The target was an ImmA/IrrE family metallo-endopeptidase from Eubacterium.

Target sequence: MCREKDVVDRLVEKYKTCDPFELCDYMNIEVRYTDIGEYRGMYRYSKRNQFITINTSVPDDLLKIVCGHEIGHALLHRGMNRIFMDTTFFVPSKYERQADRVSAYLALANWDKRDLYGLSIDEIYGLTDIPVEYLWLVIGK

Starting minibinder sequence: MSEEEIFKEESAEAKEEIQFTIIALKIAQKQYEASSGGEAESLKKEIADIKDDLSELLEEAKSKGYVSDEEVQAIKKEQGIN

Folding the sequences together gives this model.
């Protein structure tokens, strides 16, 4: 069992939700929406306060993915400032890959594993609307 | 992993965090320029907090040998930290 799945399973069990915005409320993480240029989101920790900023340009259907990514930093990289960049122009660091895996596990936590059994990645995407690049991070693991 | 590879990786990670903190500072400063009233007072405090965080990151990176004193002083001057 990988570290990212373990921390997601524990978080969902603790708060009884996999909705990243509900989780932010339970975790006392302030969520803001701001134009931050080309970046998707930011995670910042300062003086016992945690902040997630989501770019106003993020489409509605990706808001949970971006928020879940930043929760990944809150779970695994607490005390570090992180910026979520578009991977079209940037190869992600190990920290960003870990945060992406947390977000993918959170998104999949809403779905019964039995309903996904035997489905291809494309079929899972069609059922869940979870982007395939996130599904590839976690399926078969 | 060799000690050399670990040092290089830790150095790159520390420099990346410094860069991201500078970006966060610039974003907050831009928001402050467009703000007024209570929002401006909140952003002014946030900017001060980010500058403190940046100063701590720079001193830690220097103590571990990832950046030189000259690099630290240049960044502090550029970002208005003393």
């Amino acid at each position: 069992m990988c570290r990212e799945k373990d921390v997601v399973d524990r978080l969902v069990e603790k708060y009884k939700t996999c909705d990243p915005f509900e989780l932010c409320d339970y975790m006392n993480i302030e969520v803001r929406y701001t134009d931050i240029g080309e970046y998707r989101g930011m995670y910042r920790y300062s003086k016992r306060n945690q902040f997630i900023t989501i770019n106003t340009s993020v489409p509605d259907d990706l808001l949970k993915i971006v928020c879940g990514h930043e929760i990944g930093h809150a779970l695994l990289h607490r005390g570090m400032n992180r910026i979520f960049m578009d991977t079209t122009f940037f190869v992600p660091s190990k920290y960003e890959r870990q945060a992406d895996r947390v977000s993918a596990y959170l998104a999949l936590a809403n779905w019964d594993k039995r309903d996904l059994y035997g489905l291809s990645i494309d079929e899972i995407y069609g059922l869940t609307d979870i982007p395939v690049e996130y599904l590839w991070l976690v399926i078969g693991k | 992993m060799s000690e050399e590879e670990i040092f290089k990786e830790e150095s790159a990670e520390a420099k990346e965090e410094i860069q991201f903190t500078i970006i966060a500072l610039k974003i907050a400063q831009k928001q402050y320029e467009a703000s007024s009233g209570g929002e401006a007072e909140s952003l002014k405090k946030e900017i001060a907090d980010i500058k403190d965080d940046l100063s701590e990151l720079l001193e830690e990176a220097k103590s571990k040998g990832y950046v030189s004193d000259e690099e630290v002083q240049a960044i502090k001057k550029e970002q208005g930290i003393n």

Binding was never measured, and every structure and effect described here is a computational prediction.

The first variant carried I50L, in the binder's second helix, where I50 packed against target R44. The mutation appeared detrimental to predicted binding. No reliable pose emerged, suggesting that the site depended on isoleucine's branching as well as its hydrophobicity.

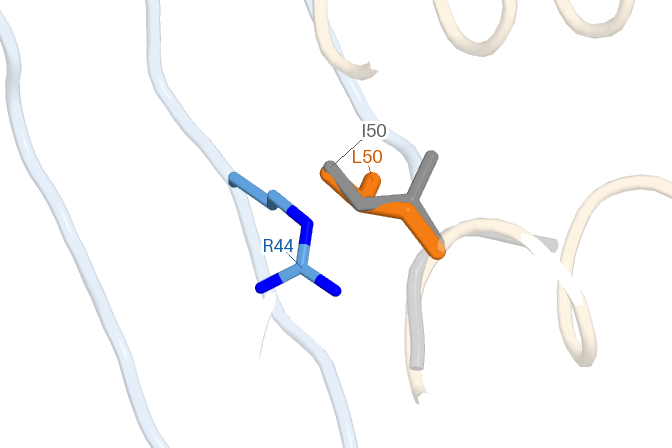
I50L beside target R44, with the old side chain in gray, the new one in orange and target residues in blue. Dashes in these pictures mark polar contacts in a single prediction; the text counts only contacts that most of the models share.

E13S shortened a first-helix glutamate that hydrogen-bonded to target Y95 and lay against it. The computed verdict was essentially no change, and the parent was kept. Serine only grazed target M80 and Y95, so the hydrogen bond seemed dispensable.

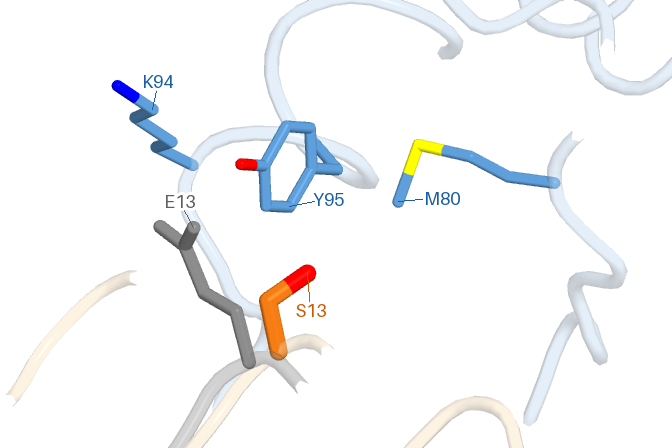
E13S with target M80, K94 and Y95.

E17M and E46N were combined. Binder E17 had touched target M80 and hydrogen-bonded to the N81 backbone, while E46 formed salt bridges with target R32 and R44. The predicted effect was favorable, and this variant became the parent. In a shifted pose, M17 rested on target N81, and N46 hydrogen-bonded to R44 and touched F51. Binder A24, I27 and K30 gained packing as E13 left target Y95. The repositioning may have helped, but neither mutation could be credited alone.

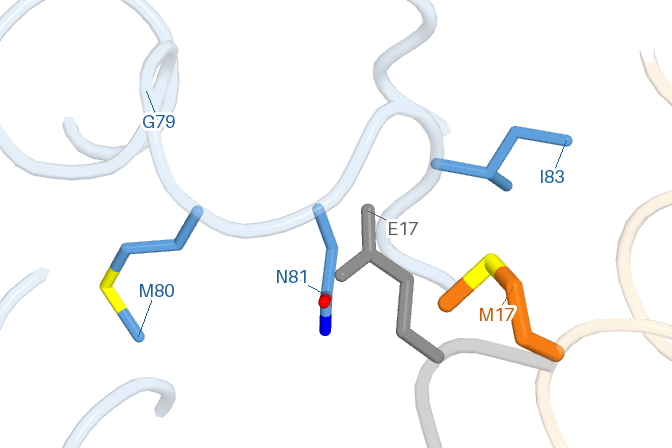
E17M with target M80, N81 and I83.

S42K replaced a second-helix serine that had no lasting contact with the target. The modelled outcome was an improvement, and the mutation was carried forward. Lysine reached target E30, forming a salt bridge that probably outweighed repulsion from nearby target R32.

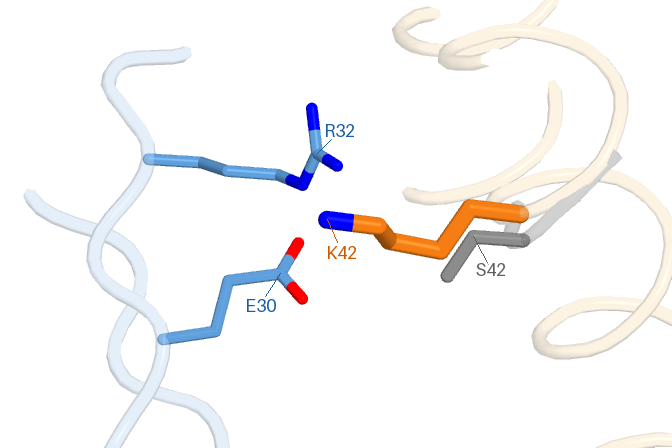
S42K with target E30 and R32.

D49Y and D53Q removed acids from the second helix. D49 had paired with target K47, and D53 with target R44 and R82, besides hydrogen-bonding to S46. Predicted affinity fell far below the parent's. The complex could not be placed reliably, perhaps because neutral side chains no longer complemented this basic surface.

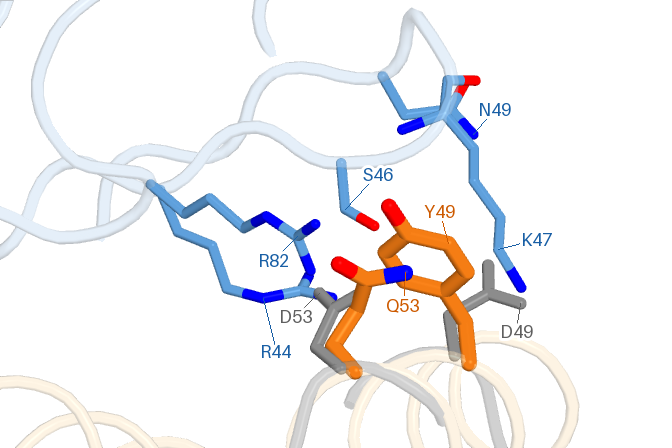
D53Q and D49Y, overlaid on the parent's pose, with target R44, S46, K47 and R82.

Q31L was paired with E39Q. Binder Q31 had packed on target R32 and T34 and hydrogen-bonded to the latter, while binder E39 bridged to R32 despite lying near the acidic target E30. The pair appeared highly detrimental to modelled binding. No dependable pose remained, and either lost polar interaction could have contributed.

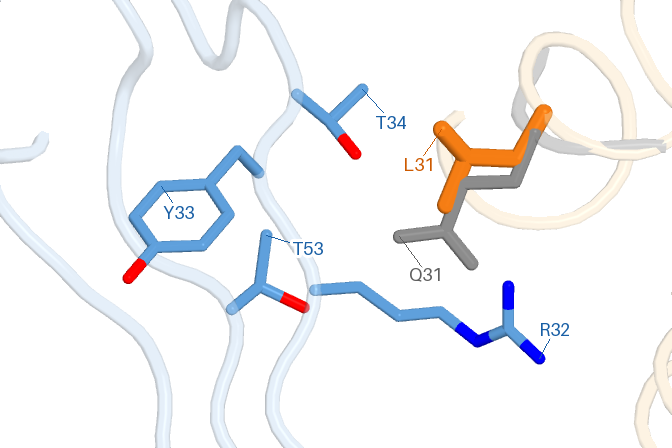
Q31L, overlaid on the parent's pose, with target R32, Y33 and T34.

K30E and I50M altered both helices. Binder K30 had touched target T34 and hydrogen-bonded to the D35 backbone, and I50 lay against target R44. The predicted verdict was severe impairment. The pose was uncertain, but glutamate could neither donate that hydrogen bond nor readily sit near an aspartate, and methionine changed the shape of an already sensitive position.

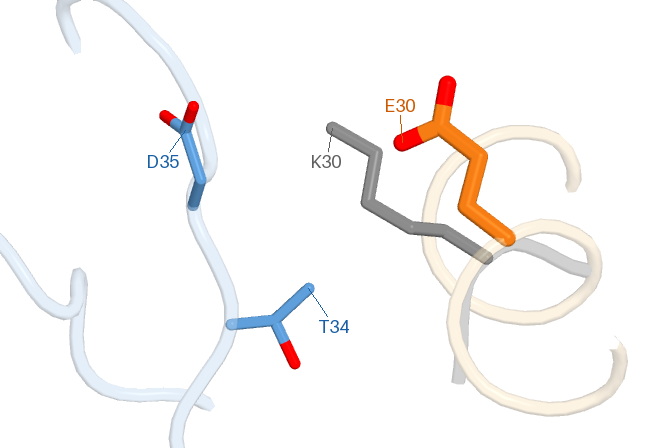
K30E, overlaid on the parent's pose, with target T34 and D35.

L43F and D49N changed binder residues that, respectively, packed on target R32 and paired with target K47. The computed effect was strongly unfavorable. With no trustworthy pose, crowding by the ring and loss of the charge were both plausible causes.

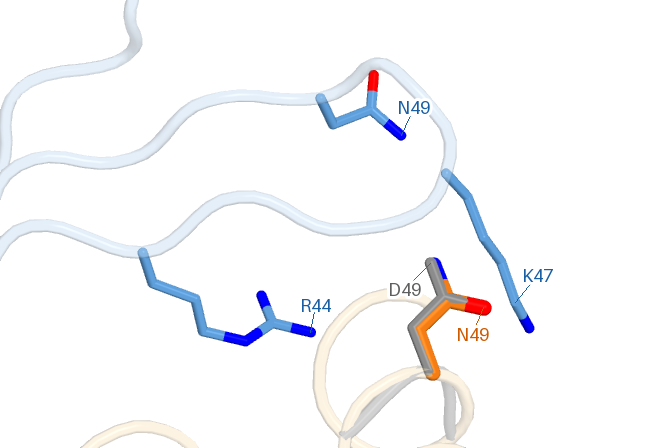
D49N, overlaid on the parent's pose, with target R44, K47 and N49.

F20M and I50D replaced hydrophobic binder residues, F20 against target I83 and M85, and I50 against target R44. The outcome was a steep decline in expected binding. No convincing pose was found. Aspartate might have attracted the arginine, but the pair gave up both an aromatic ring and isoleucine's nonpolar surface.

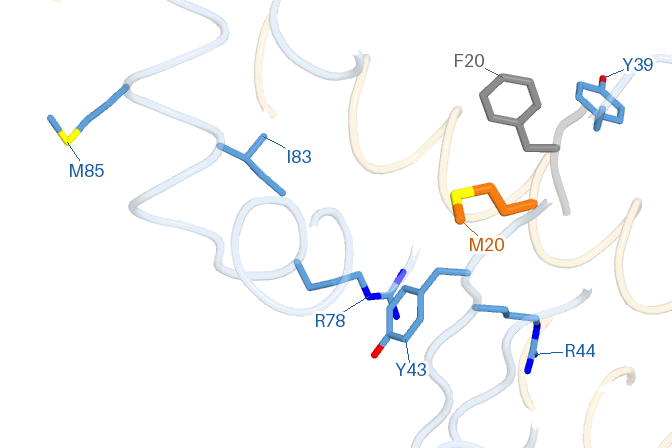
F20M with target Y39, R44, I83 and M85.

K42P replaced the binder lysine paired with target E30. Predicted affinity dropped sharply. Proline made no persistent target contact and, lacking a backbone amide hydrogen, may also have disturbed the helix.

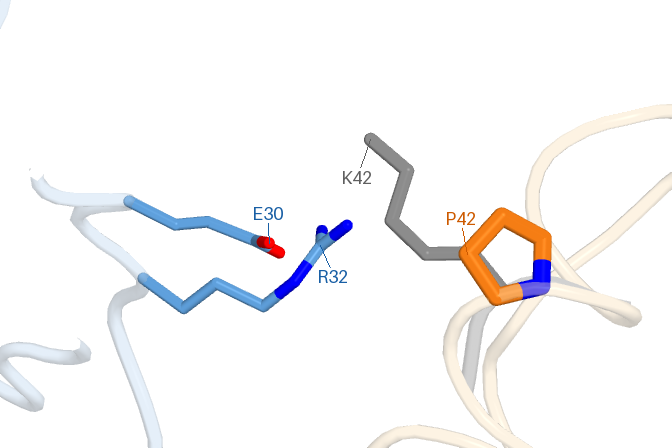
K42P with target E30 and R32.

D49E lengthened the binder acid facing target K47 by one methylene. It appeared very damaging to predicted binding. The pose became unreliable although the charge was preserved. Together with the tyrosine and asparagine variants, this suggested a need for aspartate's particular geometry.

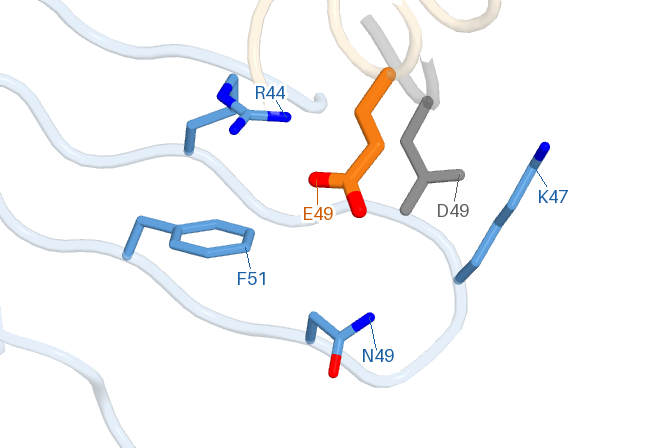
D49E with target R44, K47, N49 and F51.

N46R and E56Q made the second helix more positive. Binder N46 had touched target F51, and E56 had paired with target R82. The computed verdict was major impairment. No clear pose resulted, consistent with placing arginine near target arginines while withdrawing an acid.

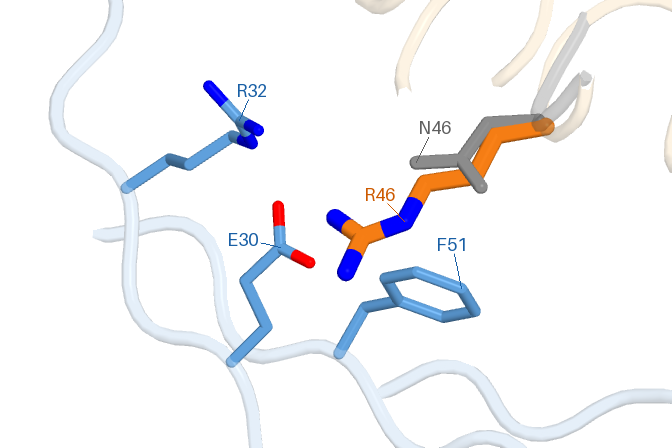
N46R, overlaid on the parent's pose, with target E30, R32 and F51.

M17Q and A24M both lay in the first helix, where M17 contacted target N81 and I83, and A24 touched target M42. The predicted effect was favorable, making this the new parent. The pose shifted, with Q17 packing on target M80 and N81 and hydrogen-bonding to the N81 backbone, while M24 spanned M42, R44 and N81. Binder E13 and E16 engaged target Y95 and R82, respectively, although I27 and K30 left T34. Better filling and hydrogen bonding could both have contributed.

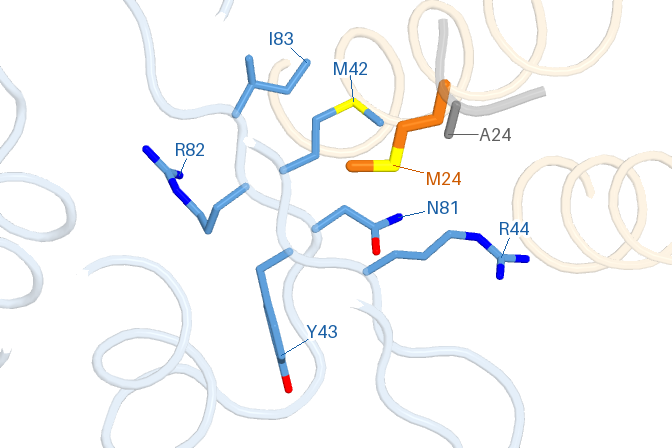
A24M with target M42, R44, N81 and I83.

F20A removed the binder ring lying across target N81, R82, I83 and M85. The modelled outcome was a decline. Alanine retained the other contacts but missed M85, and binder E13 and Q31 lost their hydrogen bonds to the target. The ring probably helped seat the whole helix.

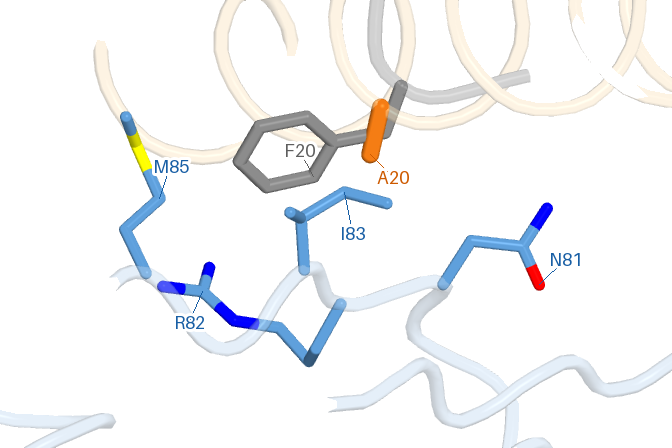
F20A with target N81, R82, I83 and M85.

T21Y and M24F introduced aromatics where binder T21 hydrogen-bonded to target N81 and M24 contacted target M42, R44 and N81. Predicted affinity was greatly diminished. Y21 kept the hydrogen bond and F24 additionally reached target I83, but binder D49 and D52 lost their salt bridges to target K47. The added bulk may have displaced the second helix.

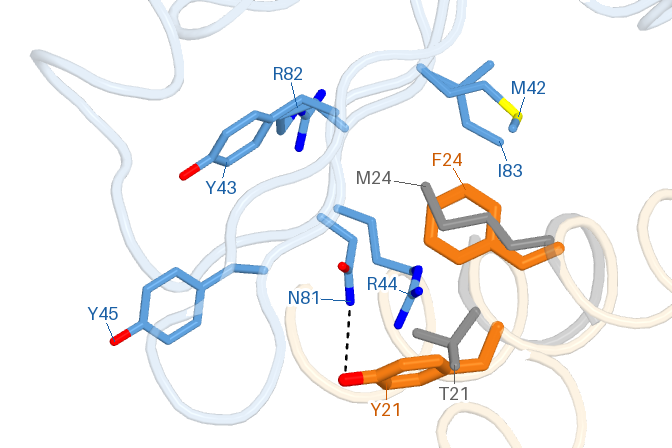
M24F and T21Y with target M42, R44, N81 and I83.

E16D shortened the binder acid paired with target R82, and M24L introduced a branch against target M42, R44 and N81. Together they appeared strongly detrimental to computed binding. No reliable pose formed, possibly because one or both replacements lacked the necessary reach.

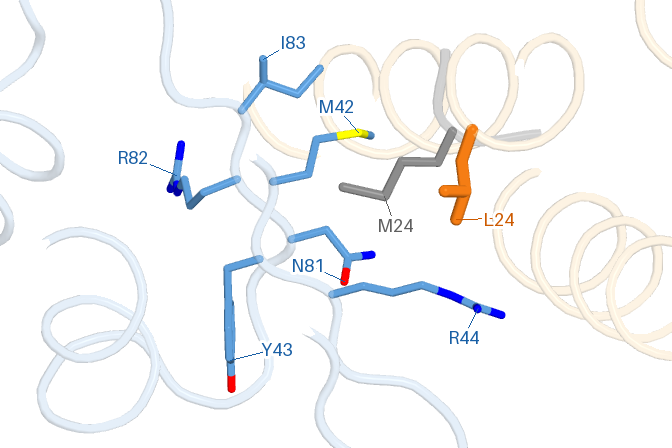
M24L with target M42, R44, N81 and R82.

M24Y alone changed the same methionine, nestled among target M42, R44 and N81. The predicted verdict was severe impairment. Tyrosine kept those neighbors, added target Y43 and I83, and hydrogen-bonded to the Y43 and R82 backbones. These contacts did not explain the loss, although a rigid ring might have fitted less comfortably than flexible methionine.

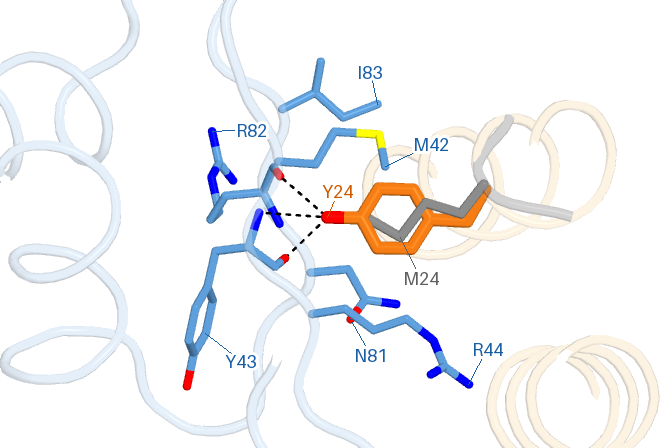
M24Y with target M42, Y43, R44, N81, R82 and I83.

I27F and Q31M changed the first helix where I27 touched target I36 and M42, and Q31 packed on and hydrogen-bonded to target T34. The computed effect was negligible, and the parent was retained. F27 additionally reached target Y39, while M31 kept only the packing. Either both changes were tolerated or a gain offset a loss.

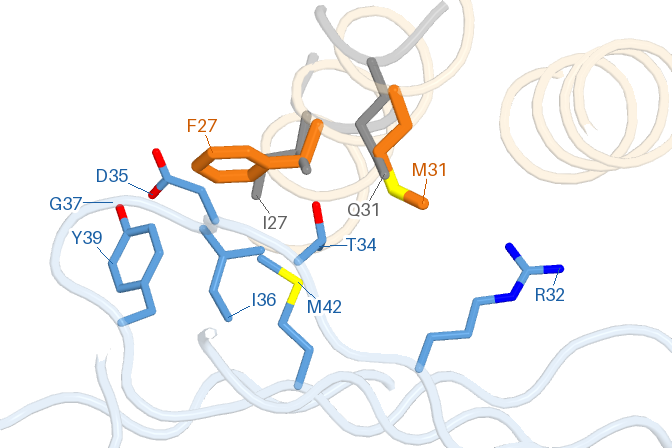
I27F and Q31M with target T34, I36, Y39 and M42.

Q19E and N46E added acids to the binder. Q19 had no stable target contact, and N46 by now only brushed target R32 and R44. The predicted outcome was an improvement, and both mutations were kept. E19 remained unengaged, whereas the restored E46 formed salt bridges with both arginines, as binder D53 lost its bridge to R44. E46 was the likelier contributor, though it was not tested alone.

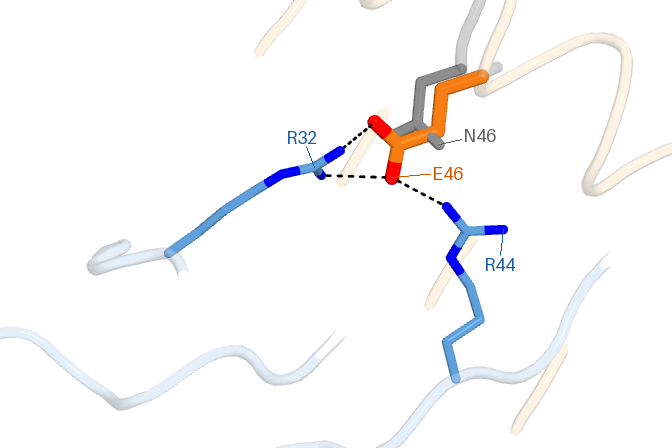
N46E with target R32 and R44.

This variant was the best overall, with a confidently modelled interface and predicted binding far better than at the start. Its net mutations were E17Q, Q19E, A24M and S42K.

Final sequence: MSEEEIFKEESAEAKEQIEFTIIMLKIAQKQYEASSGGEAEKLKKEIADIKDDLSELLEEAKSKGYVSDEEVQAIKKEQGIN

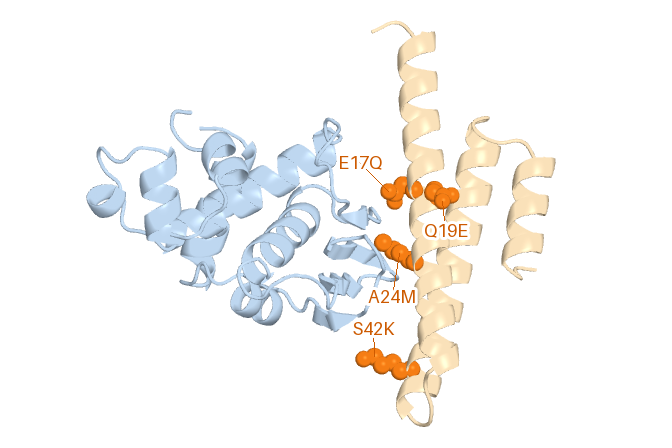
The final complex, with the target in pale blue, the binder in pale orange and side chains differing from the start as orange spheres.

Overall, the predictions favored a first helix with a hydrophobic face: aromatic F20 over target I83 and M85, flexible M24 against target M42 and R44, and I23 and I27 toward target Y39 and I36. Polar Q17 and T21 complemented the target's N81, and E16 paired with its R82. Binder position 13 tolerated serine, and positions 27 and 31 jointly accepted phenylalanine and methionine.

On the second helix, the predictions favored lysine at 42 opposite target E30, glutamate at 46 between target R32 and R44, aspartates at 49 and 52 near target K47, and isoleucine at 50 against target R44. They argued against removing acids from this face, placing proline at 42, shrinking F20 or putting aromatics at 24. Even conservative replacements of binder D49 and I50 were predicted to weaken binding.